How does a small protein grip a patch of exposed leucine and valine that is ringed by acidic side chains? It has to cover the hydrocarbon while leaving the nearby carboxylates with water or polar partners. That is the problem posed by this site on a bacterial polymerase beta nucleotidyltransferase domain-containing protein, approached here with a 90-residue minibinder.

Target sequence: MDSERLGAVARTHRIRLLLQFGSTVTGRTHPGSDVDLAVLLDRRPESLDAQLDLVSDVASLLPGREADVSIINGADPLFLKQVTERCRLLYGSERALHELQIYAWKRYQDHRRFLAMEREYVVRKVDAVGR

Starting binder sequence: GRLLVELIFKLPNNPRPFRFRFWLYFAPPESEDDIRAVALEGVKRFAGNRFDFDGFDDLDDIDDLDDDDEDGRLFRSFYEQTLDQLRRAQ

Computed backbone of the complex, before any changes:
């Protein structure tokens, strides 16, 4: 990966962290596996078009590989846990990664608590399978 | 049911097409209106999950989409590709 190109892409799109996760980090790869990339931005993106430009630029950092790029600024707790628990830091500081990992763990613990509350709520108000 | 949707389109300043893949989950649709609703809700979820974008979360009917700008045009493209694949799977 070209470090000057990576720095330029990160500055252009205000990338705080670029992480690799999924099967290409855990070692469970097979032919046709995409490289899973997660991007944390300094602020929540406002335009879908600008986010597609970001995705295109980030994917270009891995020539010859297909990339599956996700912006994680508002990721749900389960996905955020999946991204952060086993990942490789490609861009950004170790401190920022550690802070994100702590945040992800806290959000996941809060999510578990809310799942108990949500089960009661869902039974009363929302789509029950087959009803 | 479930369907692996593949969205393909040409990005500005990139000569090769780009691909997004996502799983679409749905109860068996009973009408064309159900099929369109499944596709619309699937694309709204995809945009939120992949791009952290919720600009069309209030959209309940694709025919109400304002596509005068690039975000609307891109969202419509996601929807049309998803809808086509869902129809073919039925």
């Amino acid at each position: 990966m070209d470090s000057e190109r990576l720095g330029a892409v990160a500055r252009t799109h205000r990338i705080r962290l670029l992480l690799q996760f999924g099967s290409t980090v855990t070692g469970r790869t097979h032919p046709g596996s995409d490289v899973d990339l997660a991007v944390l931005l300094d602020r929540r993106p406002e335009s879908l078009d600008a986010q597609l430009d970001l995705v295109s630029d980030v994917a270009s950092l891995l020539p010859g590989r297909e990339a599956d790029v996700s912006i994680i600024n508002g990721a749900d707790p389960l996905f955020l846990k999946q991204v952060t628990e086993r990942c490789r830091l490609l861009y950004g500081s170790e401190r920022a990664l550690h802070e994100l990992q702590i945040y992800a763990w806290k959000r996941y613990q809060d999510h578990r608590r809310f799942l108990a509350m949500e089960r009661e709520y869902v039974v009363r108000k929302v789509d029950a399978v087959g009803r | 049911g479930r369907l692996l949707v593949e969205l393909i389109f040409k990005l500005p300043n990139n000569p090769r097409p780009f691909r997004f893949r996502f799983w679409l989950y749905f109860a068996p649709p009973e009408s064309e209106d159900d099929i369109r609703a499944v596709a619309l809700e699937g694309v709204k979820r995809f945009a939120g999950n992949r791009f952290d974008f919720d600009g069309f979360d209030d959209l309940d009917d694709i025919d109400d989409l304002d596509d005068d700008d690039e975000d609307g045009r891109l969202f419509r493209s996601f929807y049309e590709q998803t809808l086509d694949q869902l129809r073919r799977a039925q």

All structures and binding outcomes here are predictions, with no experimental measurements behind them. Each round makes one or more substitutions in the current lead, which at first is the starting binder.

Problem: Binder Glu70, in the second helix, rests against the like-charged target Asp49. Would E70N be expected to hurt how the binder sticks?

Solution: Yes, it is predicted to hurt, and Glu70 stays. The variant cannot be placed reliably on the target. Removing a repulsion looks helpful, so the contacts do not explain this result.

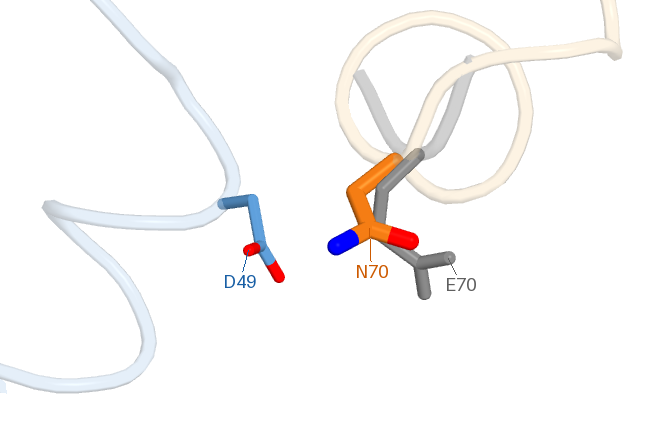
Binder substitution E70N beside target Asp49, with the old side chain gray, the new one orange and target residues blue. These views use one predicted model apiece and draw its polar contacts as dashes; some don't hold up in repeat predictions, and the text doesn't count them.

Problem: Binder Phe9 touches target Leu52. Binder Arg50 forms a salt bridge with target Asp68, a hydrogen bond with Ser70 and a backbone pairing with Ile71. Do F9M and R50M make a weaker predicted binder?

Solution: Yes, far weaker in the model, and both are dropped. No dependable complex emerges. Methionine cannot replace arginine's charge or side-chain hydrogen bonds, a plausible cause, although F9M may contribute.

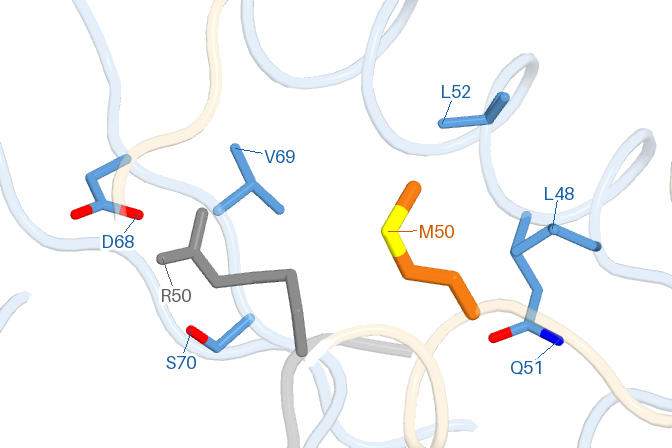
R50M with target Asp68, Val69, Ser70 and nearby helix residues.

Problem: On the second strand, binder Phe18 covers target Val55 and Ala59, and binder Arg21 pairs with target Asp34. How would you describe the predicted impact of F18L with R21K?

Solution: Negative, most likely, so the current lead stands. The binding geometry becomes uncertain. Leucine offers less surface and lysine less reach, and either conservative change could be responsible.

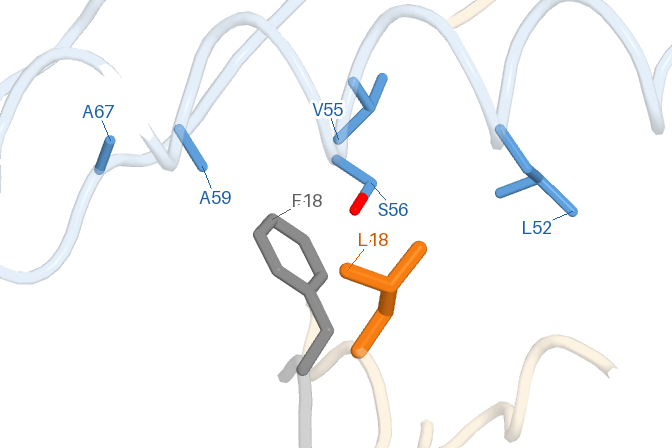
F18L near target Leu52, Val55, Ser56 and Ala59.

Problem: Binder Asn14, in a loop, hydrogen-bonds to target Ser56, while binder Leu74 lies against target Leu48, Asp49 and Leu52. Would ordering N14K with L74M give me a better predicted binder than I have now?

Solution: Yes, a better one is expected, and it becomes the current lead. Binder Lys14 forms a salt bridge with target Asp53, and binder Met74 still covers both leucines. Binder Arg45 and Asn49 also gain bonds to target Asp76. A positive charge plausibly suits the acidic target helix, but the two substitutions are not tested separately.

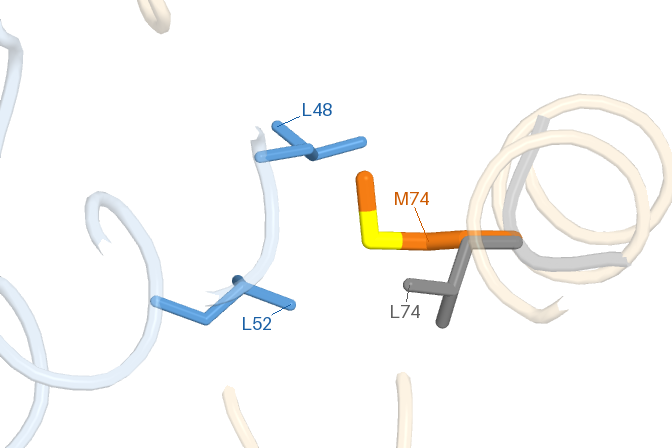
L74M against target Leu48 and Leu52.

Problem: Binder Arg16 has no steady partner, whereas binder Arg50 engages target Asp68, Ser70, Ile71 and Phe79. Would R16W with R50T hurt modelled binding?

Solution: Yes, they are predicted to hurt badly, and neither is kept. The model finds no convincing placement. Short, neutral threonine cannot reproduce the salt bridge to target Asp68, which probably matters, though the tryptophan cannot be cleared.

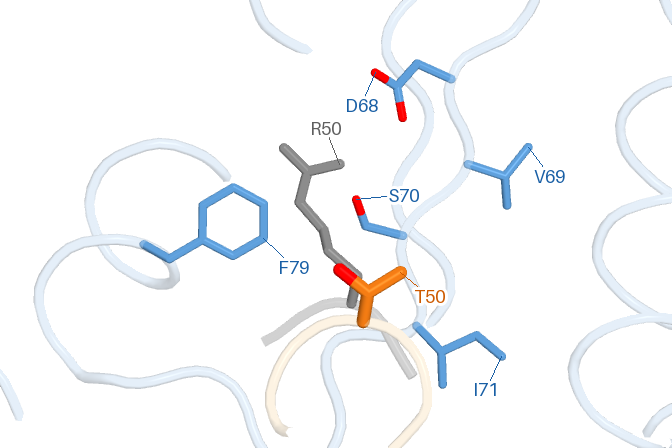
R50T facing target Asp68, Ser70, Ile71 and Phe79.

Problem: Binder Phe53, in the loop after the first helix, leans on target Leu48. Does F53Y weaken predicted binding?

Solution: Yes, the computed loss is large, and the current lead is unchanged. No trustworthy structure shows why. The added hydroxyl may be hard to accommodate among this design's particular neighbouring side chains.

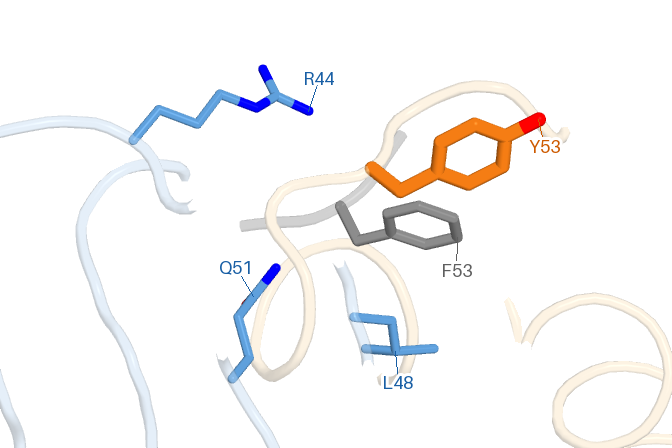
F53Y near target Arg44, Leu48 and Gln51.

Problem: Binder Gly48 grazes target Gly74 and Ala75. Binder Phe51 contacts target Leu48, Gln51 and Leu52, binder Phe53 touches the first of those leucines, and binder Met74 touches both. What is the expected impact of G48R, F51L, F53Y and M74I together?

Solution: Positive, most likely, and all four enter the current lead. Binder Leu51 meets target Gln51, Leu52 and Val55, with a backbone hydrogen bond to the glutamine. Binder Tyr53 covers target Ser47 and Leu48, and binder Ile74 spans target Leu48, Asp49 and Leu52. Better joint packing may outweigh both the loss of bonds to target Asp76 and the closeness of binder Arg48 to target Arg44. The tyrosine that is costly alone is tolerated here, so its effect appears to depend on its neighbours.

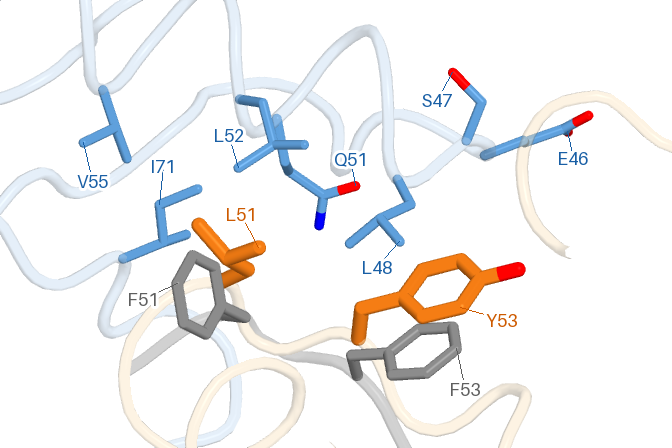
F51L and F53Y around target Ser47, Leu48, Gln51, Leu52 and Val55.

Problem: Binder Leu11 and Pro15 brush target Leu52 and Ser56, respectively. Binder Asp52 forms a salt bridge with target Arg44 and contacts Ile71 and Gly74, while binder Asp71 hydrogen-bonds to the backbone of target Leu48 and Asp49. Would ordering L11W, P15T, D52F and D71G give me a better predicted binder?

Solution: No, a worse one is expected, and it is set aside. The binder shifts, bringing its Trp11 onto target Leu52, its Thr15 to target Glu66 and its Phe52 against target Arg44, Ile71 and Asn73. These gains may not repay the loss of binder Lys14's salt bridges and of the aspartate that seems to cap the target helix.

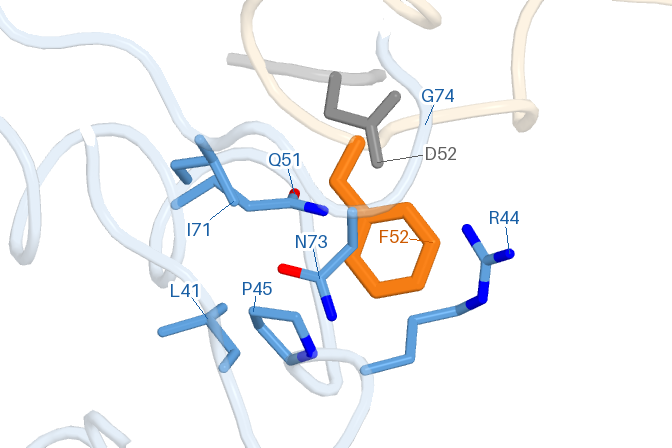
D52F among target Arg44, Gln51, Ile71 and Asn73.

Problem: Binder Leu51 sits against target Gln51, Leu52 and Val55. Would L51F, restoring the starting residue, hurt computed binding?

Solution: Yes, it is predicted to hurt, so leucine remains. The ring keeps those contacts and adds target Leu48, but binder Phe18 loses target Leu52. Leucine seems to fit the surrounding interface better, even though phenylalanine reaches further.

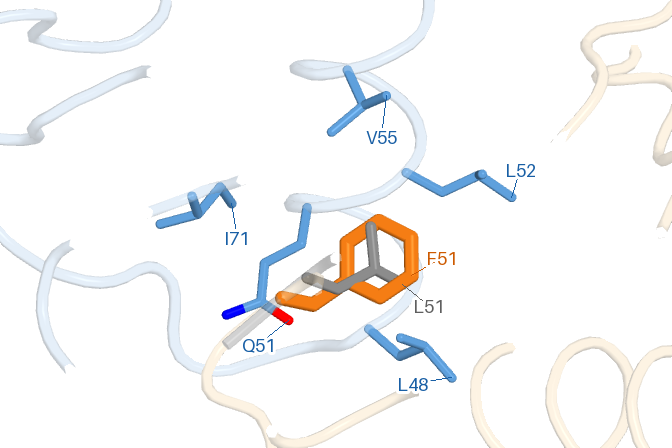
L51F against target Leu48, Gln51, Leu52 and Val55.

Problem: Consider the same binder Leu51, on target Gln51, Leu52 and Val55. Does L51T make this a weaker binder in the model?

Solution: Yes, a much weaker one is predicted, and leucine is retained. The variant has no well-defined position on the target. Threonine is probably too small and polar for this patch, and its branched shape is less suited to a helix.

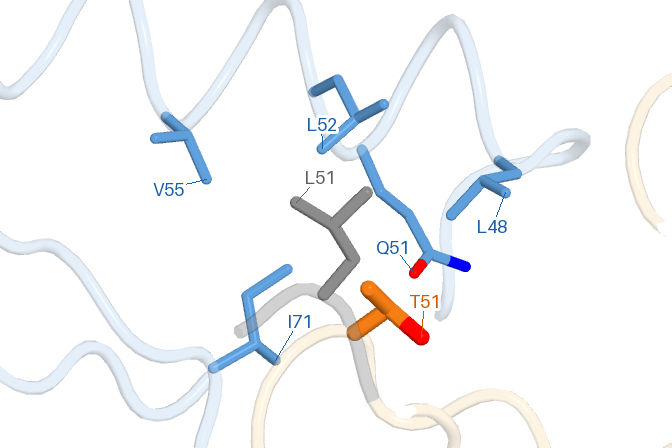
L51T beside target Gln51, Leu52, Val55 and Ile71.

Problem: Binder Asn13 has no lasting contact, while binder Arg19 pairs with target Asp34, Glu66 and Asp68. Binder Arg50 holds target Asp68, Ser70 and Ile71, and binder Asp71 meets target Ser47, Leu48 and Asp49. How would you describe the predicted impact of N13K, R19F, R50Q and D71N?

Solution: Strongly negative, most likely, and none is carried forward. The complex cannot be modelled with confidence. Removing both arginines from an acidic region is a reasonable suspect, though no single substitution is isolated.

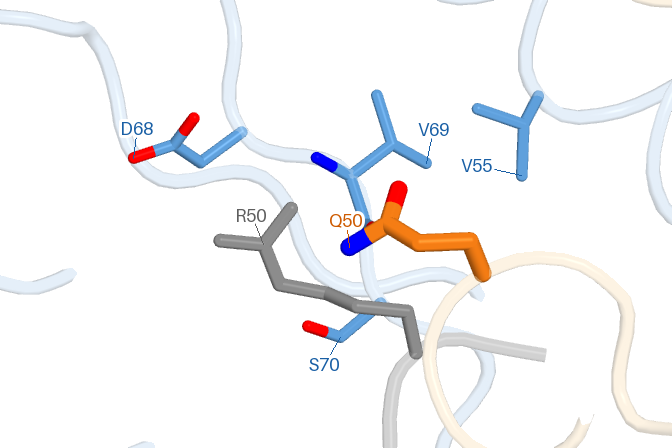
R50Q near target Val55, Asp68, Val69 and Ser70.

Problem: Binder Arg16 touches target Ala59, binder Phe18 covers target Leu52, Val55 and Ser56, and binder Arg21 and Asp52 form salt bridges with target Asp34 and Arg44, respectively. Would ordering R16K, F18W, R21M and D52E improve my predicted binding?

Solution: No, a far worse binder is expected, and the current lead stands. New contacts cannot be assigned reliably. Tryptophan's bulk or glutamate's extra length might disturb the fit, but the cause is unresolved.

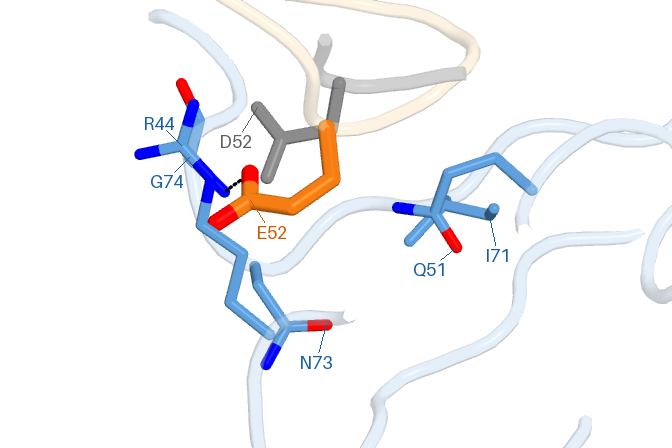
D52E with target Arg44, Ile71, Asn73 and Gly74.

Problem: Binder Arg16 rests on target Ala59, binder Arg19 and Arg21 between them engage target Asp34, Glu66 and Asp68, and binder Asp52 pairs with target Arg44. Would R16L, R19K, R21Y and D52W be expected to hurt how the binder sticks?

Solution: No, likely no real effect is the prediction, and the current lead is kept. The binder shifts, and the first three positions lose steady contact. Its Trp52 spreads over target Leu41, Arg43, Arg44, Pro45, Ile71 and Asn73. That broad packing may offset the lost salt bridges, or those bridges may contribute little.

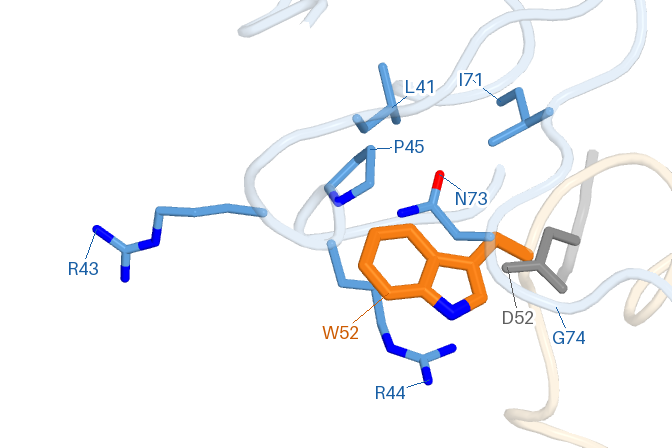
D52W among target Leu41, Arg43, Arg44, Pro45, Ile71 and Asn73.

Problem: Binder Phe9, on the first strand, has no steady target contact in the current lead. Does F9Y make a weaker predicted binder?

Solution: No, a far stronger one is predicted, and it becomes the current lead. Binder Tyr9 only skims target Leu52, too little to explain the gain directly. The binder repositions, however, so that its Leu11 meets target Leu52 and its Lys14 reaches target Ser56 and Asp57. The hydroxyl may act indirectly by favouring this arrangement.

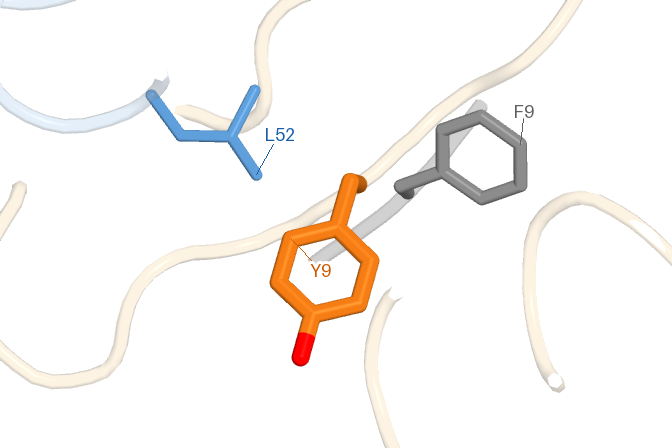
F9Y beside target Leu52.

Problem: Binder Arg16 now lacks a steady partner, and binder Asn49 hydrogen-bonds to target Asp76. Binder Tyr53 covers target Ser47 and Leu48, and binder Phe75 also touches that leucine. What impact would you predict for R16K, N49G, Y53R and F75G?

Solution: Very negative, most likely, and all are discarded. No credible bound structure results. Losing both rings probably uncovers target Leu48, and the glycines may also loosen the binder's helices.

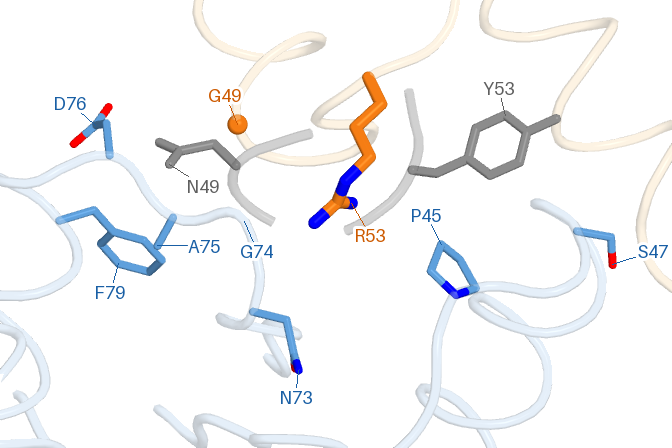
N49G and Y53R near target Pro45, Ser47, Asp76 and Phe79.

Problem: Binder Asn49 hydrogen-bonds to both the backbone and the side chain of target Asp76. Would ordering N49Y give me a better predicted binder?

Solution: No, a worse one is expected, so asparagine stays. Binder Tyr49 merely lies against target Asp76. A bulky ring is presumably a poor exchange for a compact hydrogen-bond donor beside a carboxylate.

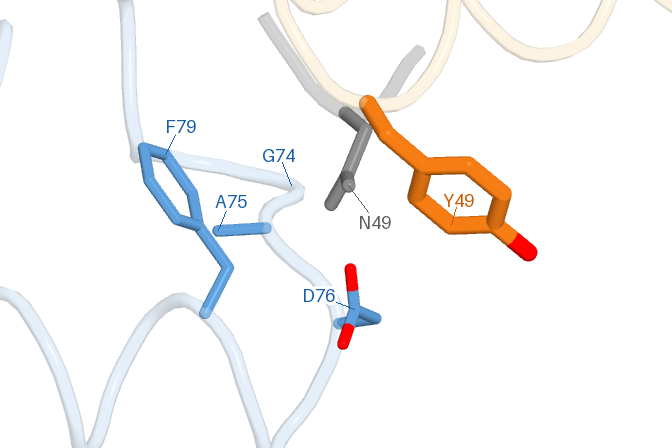
N49Y with target Gly74, Ala75, Asp76 and Phe79.

Problem: Binder Arg19 makes only glancing contact with target Glu66, and binder Asn49 is bonded to target Asp76. Would R19K with N49W hurt modelled binding?

Solution: Yes, they are predicted to hurt severely, and neither is adopted. Binder Lys19 gains a salt bridge with target Glu66, but binder Trp49 presses on target Asp76 without the hydrogen bonds. The parallel with N49Y points toward the tryptophan, though the lysine may share the blame.

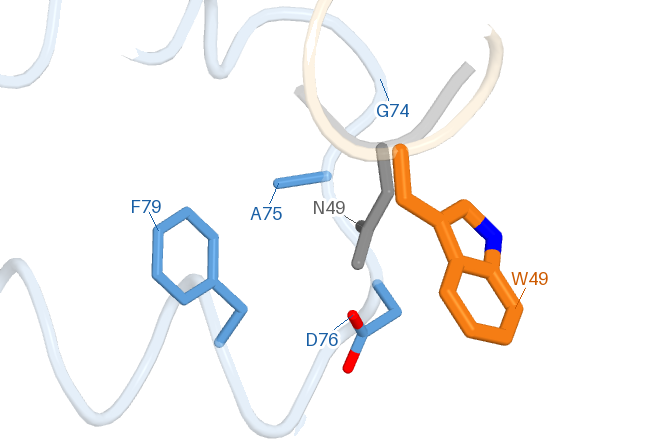
N49W beside target Gly74, Ala75, Asp76 and Phe79.

The best design overall comes from round 14 and differs from the start by F9Y, N14K, G48R, F51L, F53Y and L74I. It is predicted to bind far better than the start, with a confidently modelled interface.

Its sequence: GRLLVELIYKLPNKPRPFRFRFWLYFAPPESEDDIRAVALEGVKRFARNRLDYDGFDDLDDIDDLDDDDEDGRIFRSFYEQTLDQLRRAQ

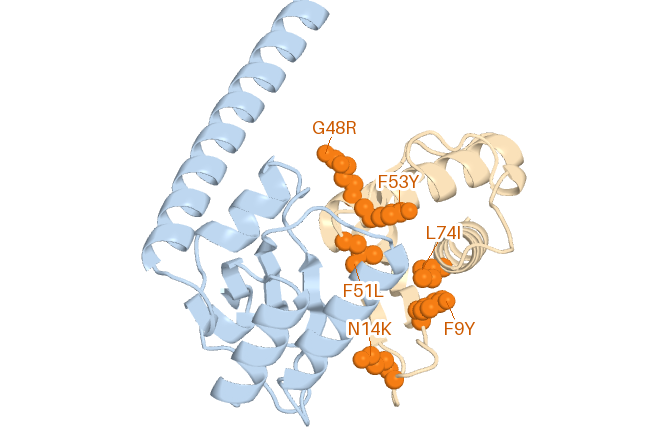
The whole final complex, with the target pale blue, the binder pale orange and side chains that differ from the start as orange spheres.

The predictions favour a binder that covers target Leu48, Leu52 and Val55 with well-fitted hydrophobic side chains, here binder Leu11, Phe18, Phe20, Leu51, Tyr53, Ile74, Phe75 and Phe78. At binder position 51, leucine is preferred to phenylalanine and strongly preferred to threonine. Tyrosine is favoured at position 9, apparently indirectly, whereas at position 53 it is tolerated only alongside other substitutions.

Around that patch, the predictions favour matched polar partners: binder Arg50 for target Asp68 and Ser70, binder Lys14 for target Asp53 and Asp57, binder Asn49 for target Asp76, and binder Asp71 for the backbone at the start of the target helix. Of these, only position 49 is tested alone, although every variant lacking Arg50 fares far worse. On the binder, they argue against aromatic rings at 49, asparagine at 70, and combinations that strip interface side chains down to glycine.